# Mutations in a nanobody designed against a RelE/ParE family toxin

The target was a type II toxin-antitoxin system RelE/ParE family toxin from Planomonospora.

Target sequence: MARYTVFLDHEAALAASAMPDRVLKEIVSVLGTLAEDPYPGSDMLDPEGPQTERLVVGESVVMTLVINESAHEINVLGVIWTG

Starting nanobody, numbered sequentially: QVQLVESGGGSVQAGGSLRLSCAASGNTRILLTMGWFRQAPGKEREGVAALTRFLGSTYYADSVKGRFTVSLDNAKNTVYLQMNSLKPEDTALYYCAAAWAFSSTGWGRPSFYNYWGQGTQVTVSA

Structure prediction before any mutation:
């Protein structure tokens, strides 16, 4: 059961839209898993920063996201295709 | 720059069927959720059905479950709403909407969506 709403920031959405279908599908699949619980599948973006700023390293992508716990929202701020 | 154009609205007698289409154009690859809303005169716009691309999840308002089906043709970038067993209460202006977001709980909120079509009228007579 998804606990969070996932929003892509405009810049992240544009970046994702330019990637191959297989990469876009990976992005959406990973975000679907994070929507249930974003913490086990991600790392702190900065070890000295807030826990709600996360780094996600997938097979083909790296994503940065911010969690708004009170609103149950995940905002994807950046997406980089590593392949 | 995404444009949504609805079609397929019209008049039908109660018990009949209609299929609405929403053709998306422009940068459609950013669209993660596509959905249908409706608004009757004097009422607020309400979520009817939605579909999450790639994940395949579908959502429906209780009032339409079992009668309406949302589907997607990826090749045509077109989402459909098949409406069966229509009732006079289904009379409304139907809007297509799309978002670069997905949520099992937020799919029915208008503020969730980034793009909207112009609407197509559905009129169901008794």
């Amino acid at each position: 059961m998804a606990r969070y709403t996932v929003f892509l920031d405009h810049e992240a959405a544009l970046a994702a839209s330019a990637m191959p279908d297989r990469v876009l599908k990976e992005i959406v699949s990973v975000l679907g898993t994070l929507a249930e619980d974003p913490y086990p599948g991600s790392d702190m973006l900065d070890p000295e920063g807030p826990q709600t700023e996360r780094l996600v390293v997938g097979e083909s992508v790296v994503m940065t996201l911010v969690i708004n716990e009170s609103a149950h929202e995940i905002n994807v701020l950046g997406v980089i295709w590593t392949g | 720059q995404v444009q949504l154009v609805e079609s397929g609205g019209g008049s039908v007698q109660a018990g009949g069927s209609l299929r609405l289409s929403c053709a998306a154009s422009g940068n459609t690859r950013i669209l993660l959720t596509m959905g249908w809303f409706r608004q009757a005169p004097g009422k607020e716009r309400e979520g009817v059905a939605a579909l999450t691309r790639f994940l395949g999840s579908t959502y429906y308002a209780d009032s339409v479950k079992g009668r309406f089906t949302v589907s997607l043709d990826n090749a045509k970038n077109t989402v459909y709403l098949q409406m069966n067993s229509l009732k006079p209460e289904d009379t409304a202006l139907y809007y297509c909407a799309a978002a670069w977001a997905f949520s099992s709980t937020g799919w029915g909120r208008p503020s969730f969506y980034n793009y909207w079509g112009q609407g197509t009228q559905v009129t169901v007579s008794a």

All structures were computed, and each outcome came from comparing predicted interfaces rather than from measurement.

## N27D and F102K

The starting nanobody was the first template. Its N27, in CDR1, hydrogen-bonded to target S17, while F102, in CDR3, paired its backbone with target V6 and packed against V6, L31 and G32. The double mutant was predicted to bind far worse and could not be placed reliably. Burying a charged lysine in that nonpolar patch was probably costly, although N27D may have contributed.

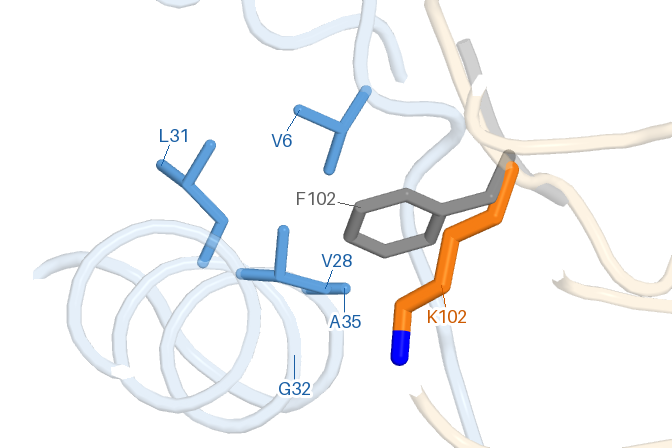
F102K overlaid on the template's pose near target V6, L31 and G32, with the old side chain gray, the new one orange and target residues blue. These views use one predicted model apiece and draw its polar contacts as dashes; some don't hold up in repeat predictions, and the text doesn't count them.

## L55R

L55, in CDR2, rested against V28 on a target helix. Arginine here was predicted to be very harmful, leaving the binding position uncertain. A long, charged side chain was presumably a poor partner for the valine.

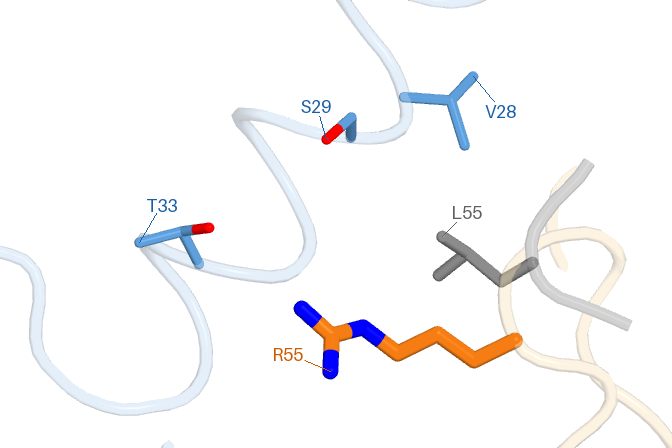
L55R beside target V28, S29 and T33.

## G106R

G106, in CDR3, had no consistent contact with the target. The arginine mutant came out ahead in the prediction and became the template. R106 formed a salt bridge with target E73, packed against T5 and E73, and hydrogen-bonded to the A71 backbone. Its length and charge apparently extended the interface to an acidic group that glycine could not reach.

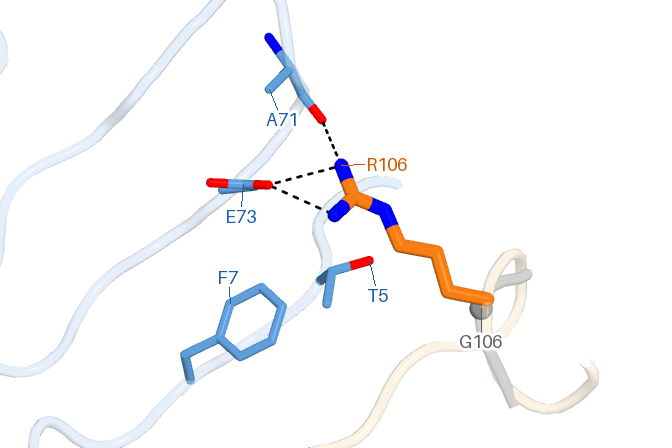
G106R with target T5, F7, A71 and E73.

## F54W and F112S

F54, in CDR2, lay against target L24, K25 and V28, and F112, in CDR3, covered T5 and F7 on a target strand. This mutant fell far behind in the prediction, with no dependable binding geometry. Tryptophan may have crowded the helix, or serine may have left F7 without a nonpolar partner.

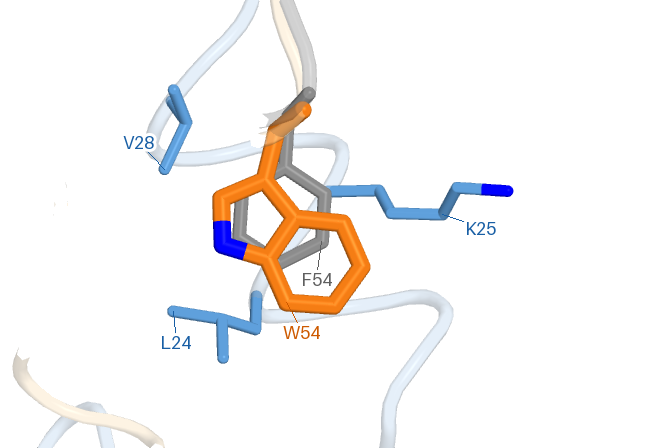
F54W near target L24, K25 and V28.

## S104A and F112I

In CDR3, S104 hydrogen-bonded to the backbone of target A2, and F112 packed on target T5 and F7. Together the mutations were predicted to be helpful, and both entered the template. A104 touched target R3, while I112 kept the contact with F7 alone. Either could have supplied the gain, but an aromatic ring at 112 was evidently unnecessary.

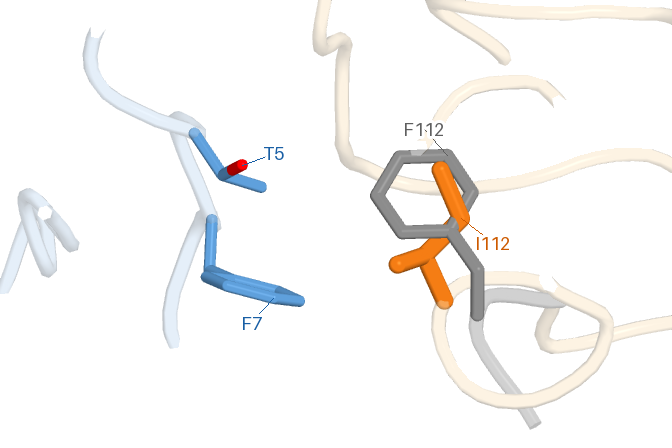
F112I beside target T5 and F7.

## N27H, L55Y, W100N and T105E

N27 hydrogen-bonded to target S17, and L55 packed on V28. In CDR3, W100 paired its backbone with target L8 and leaned on H10 and A13, while T105 grazed R3 and T5. The mutant was predicted to bind worse and was set aside.

Y55 gained packing and backbone hydrogen bonds at target V28, S29 and G32, but neighboring F54 lost L24 and K25. H27 gave up the S17 bond, N100 lost H10, and E105 found no lasting partner. These losses may have outweighed the tyrosine's additions.

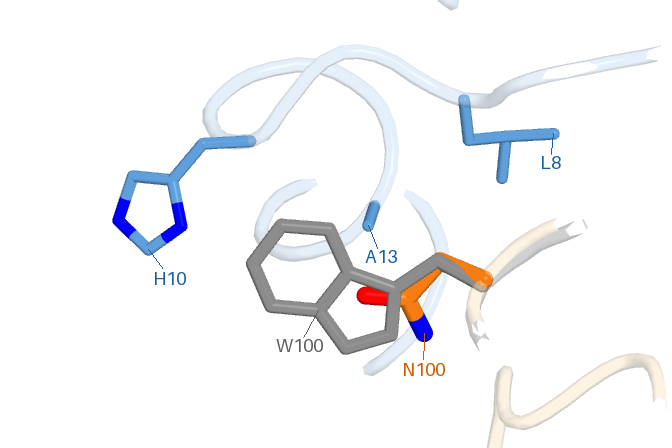
W100N with target L8, H10 and A13.

## A104E

The template's A104 packed against target R3. Glutamate was predicted to be harmless but offered no advantage, so alanine stayed. E104 hydrogen-bonded to the target's A2 backbone and formed no salt bridge with R3, suggesting an even exchange of one peripheral contact for another.

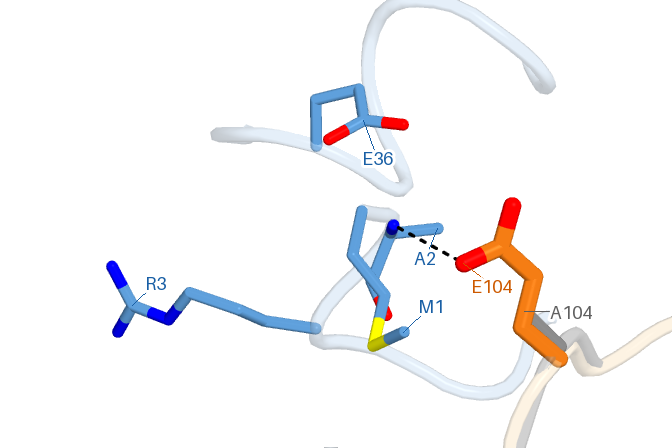
A104E among target M1, A2, R3 and E36.

## I30V and W100L

I30, in CDR1, packed against target A13 and A16, while W100 touched H10 and A13 and paired its backbone with L8. The mutant was predicted to bind better and replaced the template. V30 added a contact with target S17, whereas L100 retained only the backbone bond. Smaller side chains may have let the loops settle more comfortably against the helix, though the two effects were not separated.

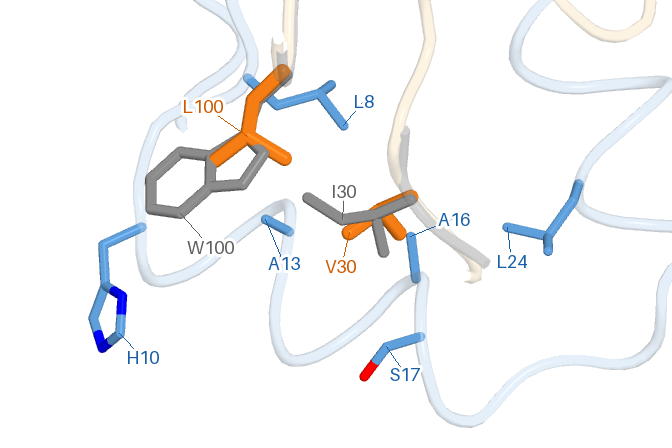
I30V and W100L with target L8, H10, A13, A16 and S17.

## R29K and F102L

R29, in CDR1, hydrogen-bonded to the backbones of target S17 and M19, formed a salt bridge with D21 and packed on L24. F102 contacted target V6, L31 and G32. Conservative as they were, the mutations came out behind in the prediction. K29 lost the S17 bond, and L102 touched only V6. Lysine's more limited hydrogen bonding, the loss of packing on the helix, or both could have been responsible.

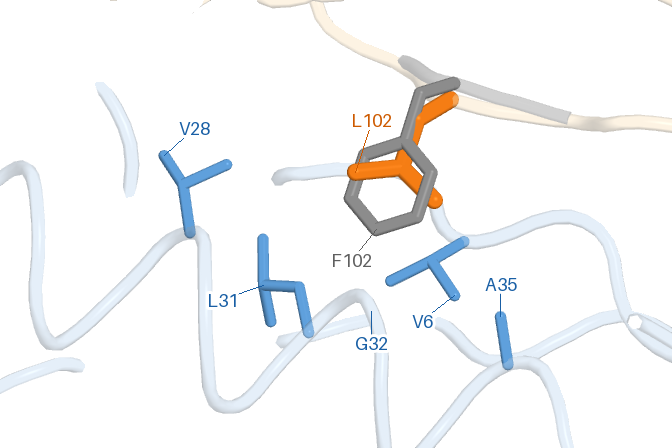
F102L near target V6, L31 and G32.

## F54D, F102I, A104S and P110T

F54 covered target L24, K25 and V28, and F102 spanned V6, L31 and G32. A104 and P110, in CDR3, had no persistent contacts in this template. The mutant came out level in the prediction and was not adopted.

D54 only skimmed target K25 and V28. I102 kept the V6 backbone bond and L31 packing, S104 bonded to the A2 backbone, and T110 remained free. Nanobody L32 also reached target L31. Either the ring at 54 mattered little or other changes offset its removal.

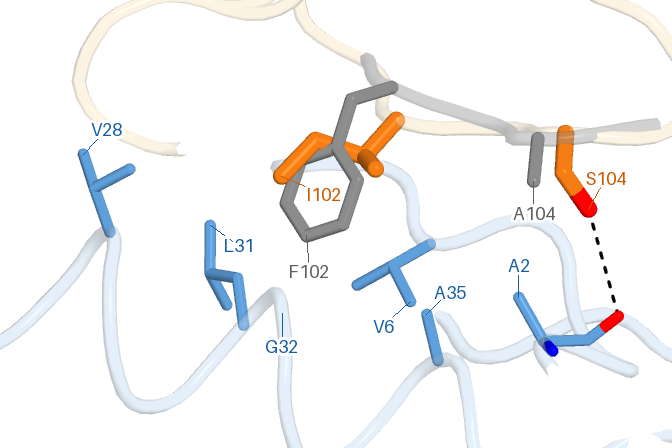
F102I and A104S with target A2, V6, L31 and G32.

## F54G and R109E

F54 packed on target L24, K25 and V28, whereas R109, in CDR3, had no regular partner. The pair was predicted to be harmless, without benefit, and the template was kept. G54 scarcely reached V28, and E109 stayed unengaged. Elsewhere, L100 gained target A13 and F102 gained A35, while R106 lost its packing and its bond to A71. Again the ring at 54 seemed dispensable.

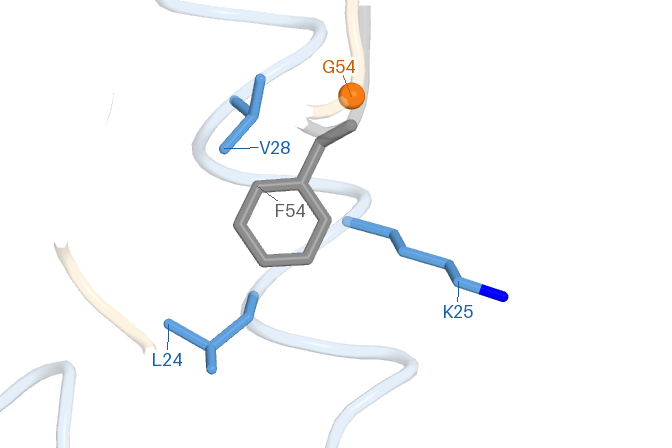
F54G beside target L24, K25 and V28.

## V30A, F54G, F102I and R109E

Here F54G and R109E were combined with mutations of V30, which touched target A13, A16 and S17, and F102, which touched V6, L31 and G32. The combination came out ahead in the prediction, and all four mutations passed into the template.

A30 kept target A13, and I102 held both V6 and L31. G54 and E109 made little or no contact. Nanobody L32 gained target L31 and L100 gained A13, while R106 retained only its salt bridge. Since F54G and R109E had been neutral as a pair, the gain probably depended on V30A, F102I or both, perhaps through a closer fit of compact side chains.

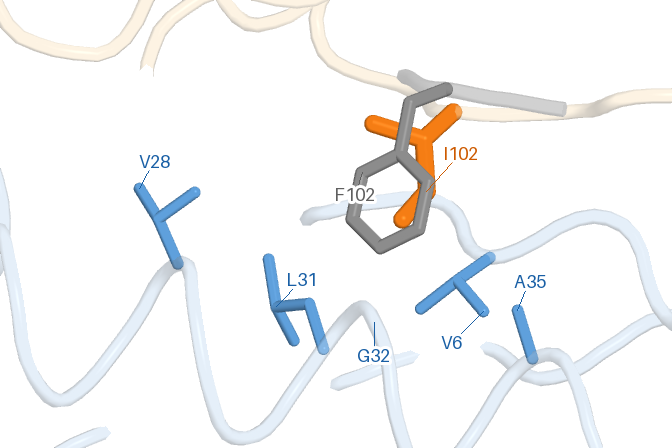
F102I with target V6, L31 and G32.

## N27T, R29N, R53K and I102T

N27 bonded to target S17, and R29 engaged S17, M19, D21 and L24. R53, in CDR2, brushed target V28, and I102 packed on V6 and L31. This set was predicted to be very harmful. T27 lost its hydrogen bond, N29 lost M19 and the D21 salt bridge, and T102 lost L31. K53 still brushed V28, but L55 came away from it. Weakening the polar and nonpolar anchors together probably explained the large drop.

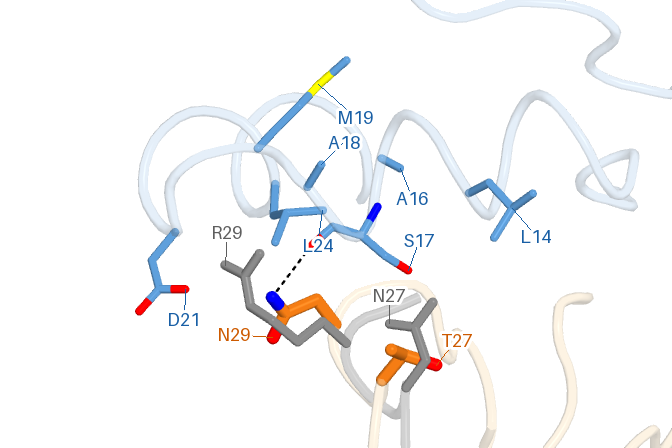
R29N and N27T near target S17, M19, D21 and L24.

## G54A and A104R

G54 and A104 made only glancing contact with target V28 and R3, respectively. The prediction put the mutant behind the template. A54 packed on V28, but R104 pressed a positive charge close to target R3, and I102 lost its packing on V6. Repulsion was the likelier cause, since uncharged and acidic residues had been tolerated at 104.

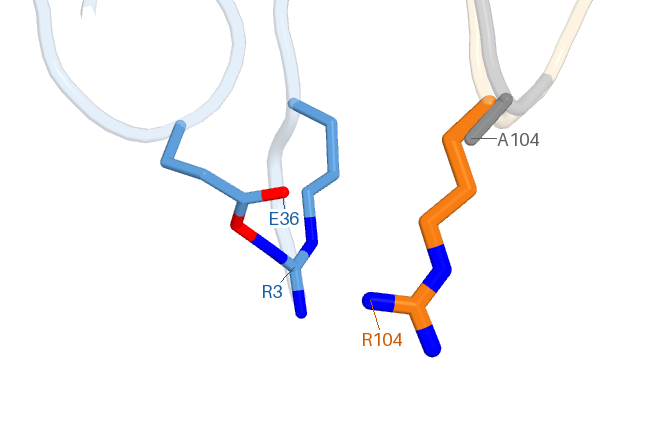
A104R with target R3 and E36.

## L32P and R106Y

L32, in CDR1, packed against target L8 and L31, and R106 formed the salt bridge with E73. Predicted binding was far worse for this mutant. P32 kept only L31, and Y106 merely grazed T5. Packing was also lost between R29 and target S17, L55 and V28, and I102 and V6. Proline may have distorted the loop, while tyrosine could not replace the charge pair.

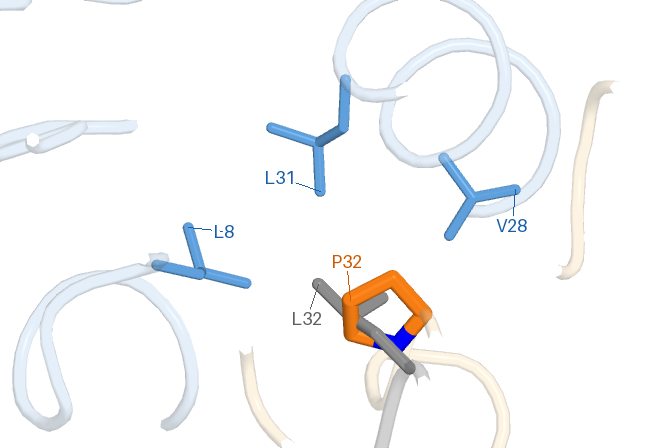
L32P near target L8, V28 and L31.

## N27Q and S103Y

N27 hydrogen-bonded to target S17, and S103, in CDR3, both bonded to and packed against target T5. The mutant came out far behind in the prediction, and no trustworthy complex emerged. Both mutations enlarged a small polar residue, which may have spoiled hydrogen bonds suited to short side chains.

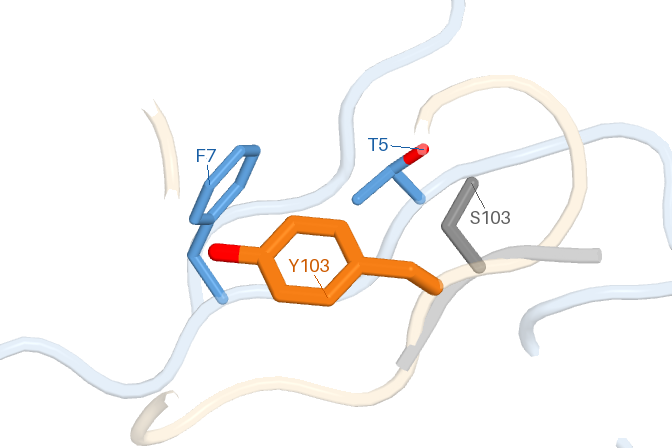
S103Y beside target T5 and F7.

## L100F and S103Y

L100 paired its backbone with target L8 and packed on A13, while S103 held T5. This mutant was predicted to bind far worse. F100 added packing on L8, and A30 and I102 gained contacts with target S17 and V28. However, Y103 left T5 for A2, and nanobody L32 lost target L31. Two large setbacks involving S103Y suggested that tyrosine fitted poorly there, although it was never tested alone.

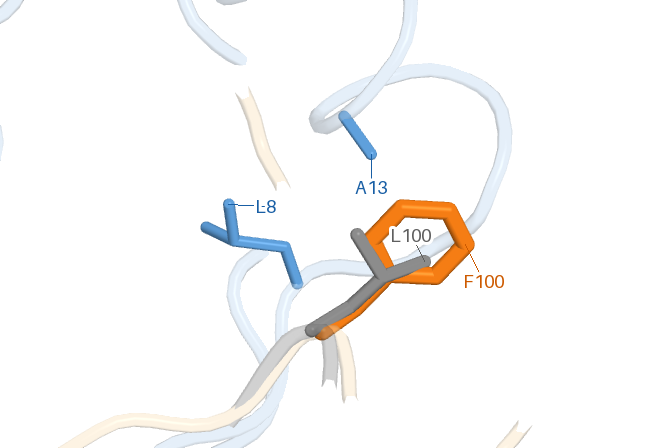
L100F with target L8 and A13.

## R29K and A30G

R29 bonded to the target's S17 and M19 backbones and contacted D21 and L24, while A30 packed on A13. The mutations were predicted to be harmful. K29 kept the salt bridge but again lost the S17 hydrogen bond, and G30 only skimmed target L8, A13 and S17. Charge alone seemed not to replace arginine, though glycine may also have removed useful packing.

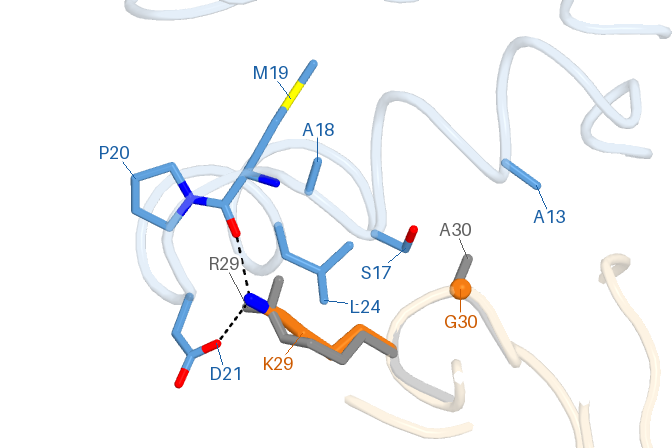
R29K and A30G near target A13, S17, M19, D21 and L24.

## The resulting design

The best design overall carried I30A, F54G, W100L, F102I, S104A, G106R, R109E and F112I. It was predicted to bind far better than the starting nanobody, with a confidently modelled interface.

Final sequence: QVQLVESGGGSVQAGGSLRLSCAASGNTRALLTMGWFRQAPGKEREGVAALTRGLGSTYYADSVKGRFTVSLDNAKNTVYLQMNSLKPEDTALYYCAAALAISATRWGEPSIYNYWGQGTQVTVSA

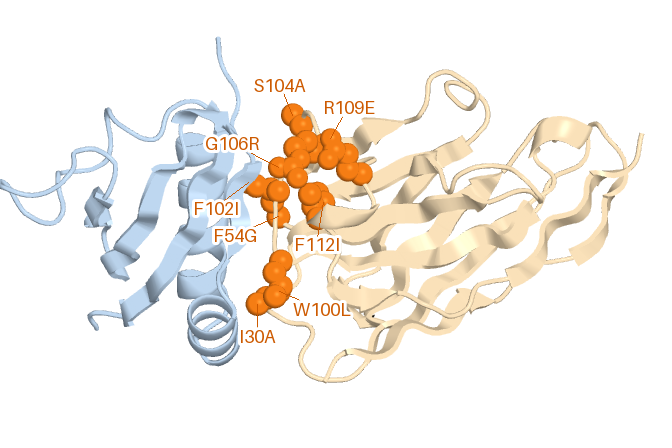
The final complex, with the target pale blue, the nanobody pale orange and side chains that differ from the start as orange spheres.

## What the predictions favored

The predictions favored a CDR3 lying along the target's strand, with backbone bonds from nanobody positions 100 and 102 to target L8 and V6. Modest nonpolar side chains suited the surrounding surface: A30 and L100 against target A13, L32 and I102 against L31, L55 against V28, and A101 and I112 against F7. Aromatic rings at 54, 100, 102 and 112 were not required.

The preferred polar contacts were arginine at 106 for target E73, arginine at 29 for D21 and the nearby backbone, asparagine at 27 for S17, and serine at 103 for T5. The clearest thing to avoid was arginine at 55. Mutants with several changes also argued against charged or polar residues at 102, tyrosine at 103, proline at 32, shorter replacements for R29, and a positive charge at 104 beside target R3.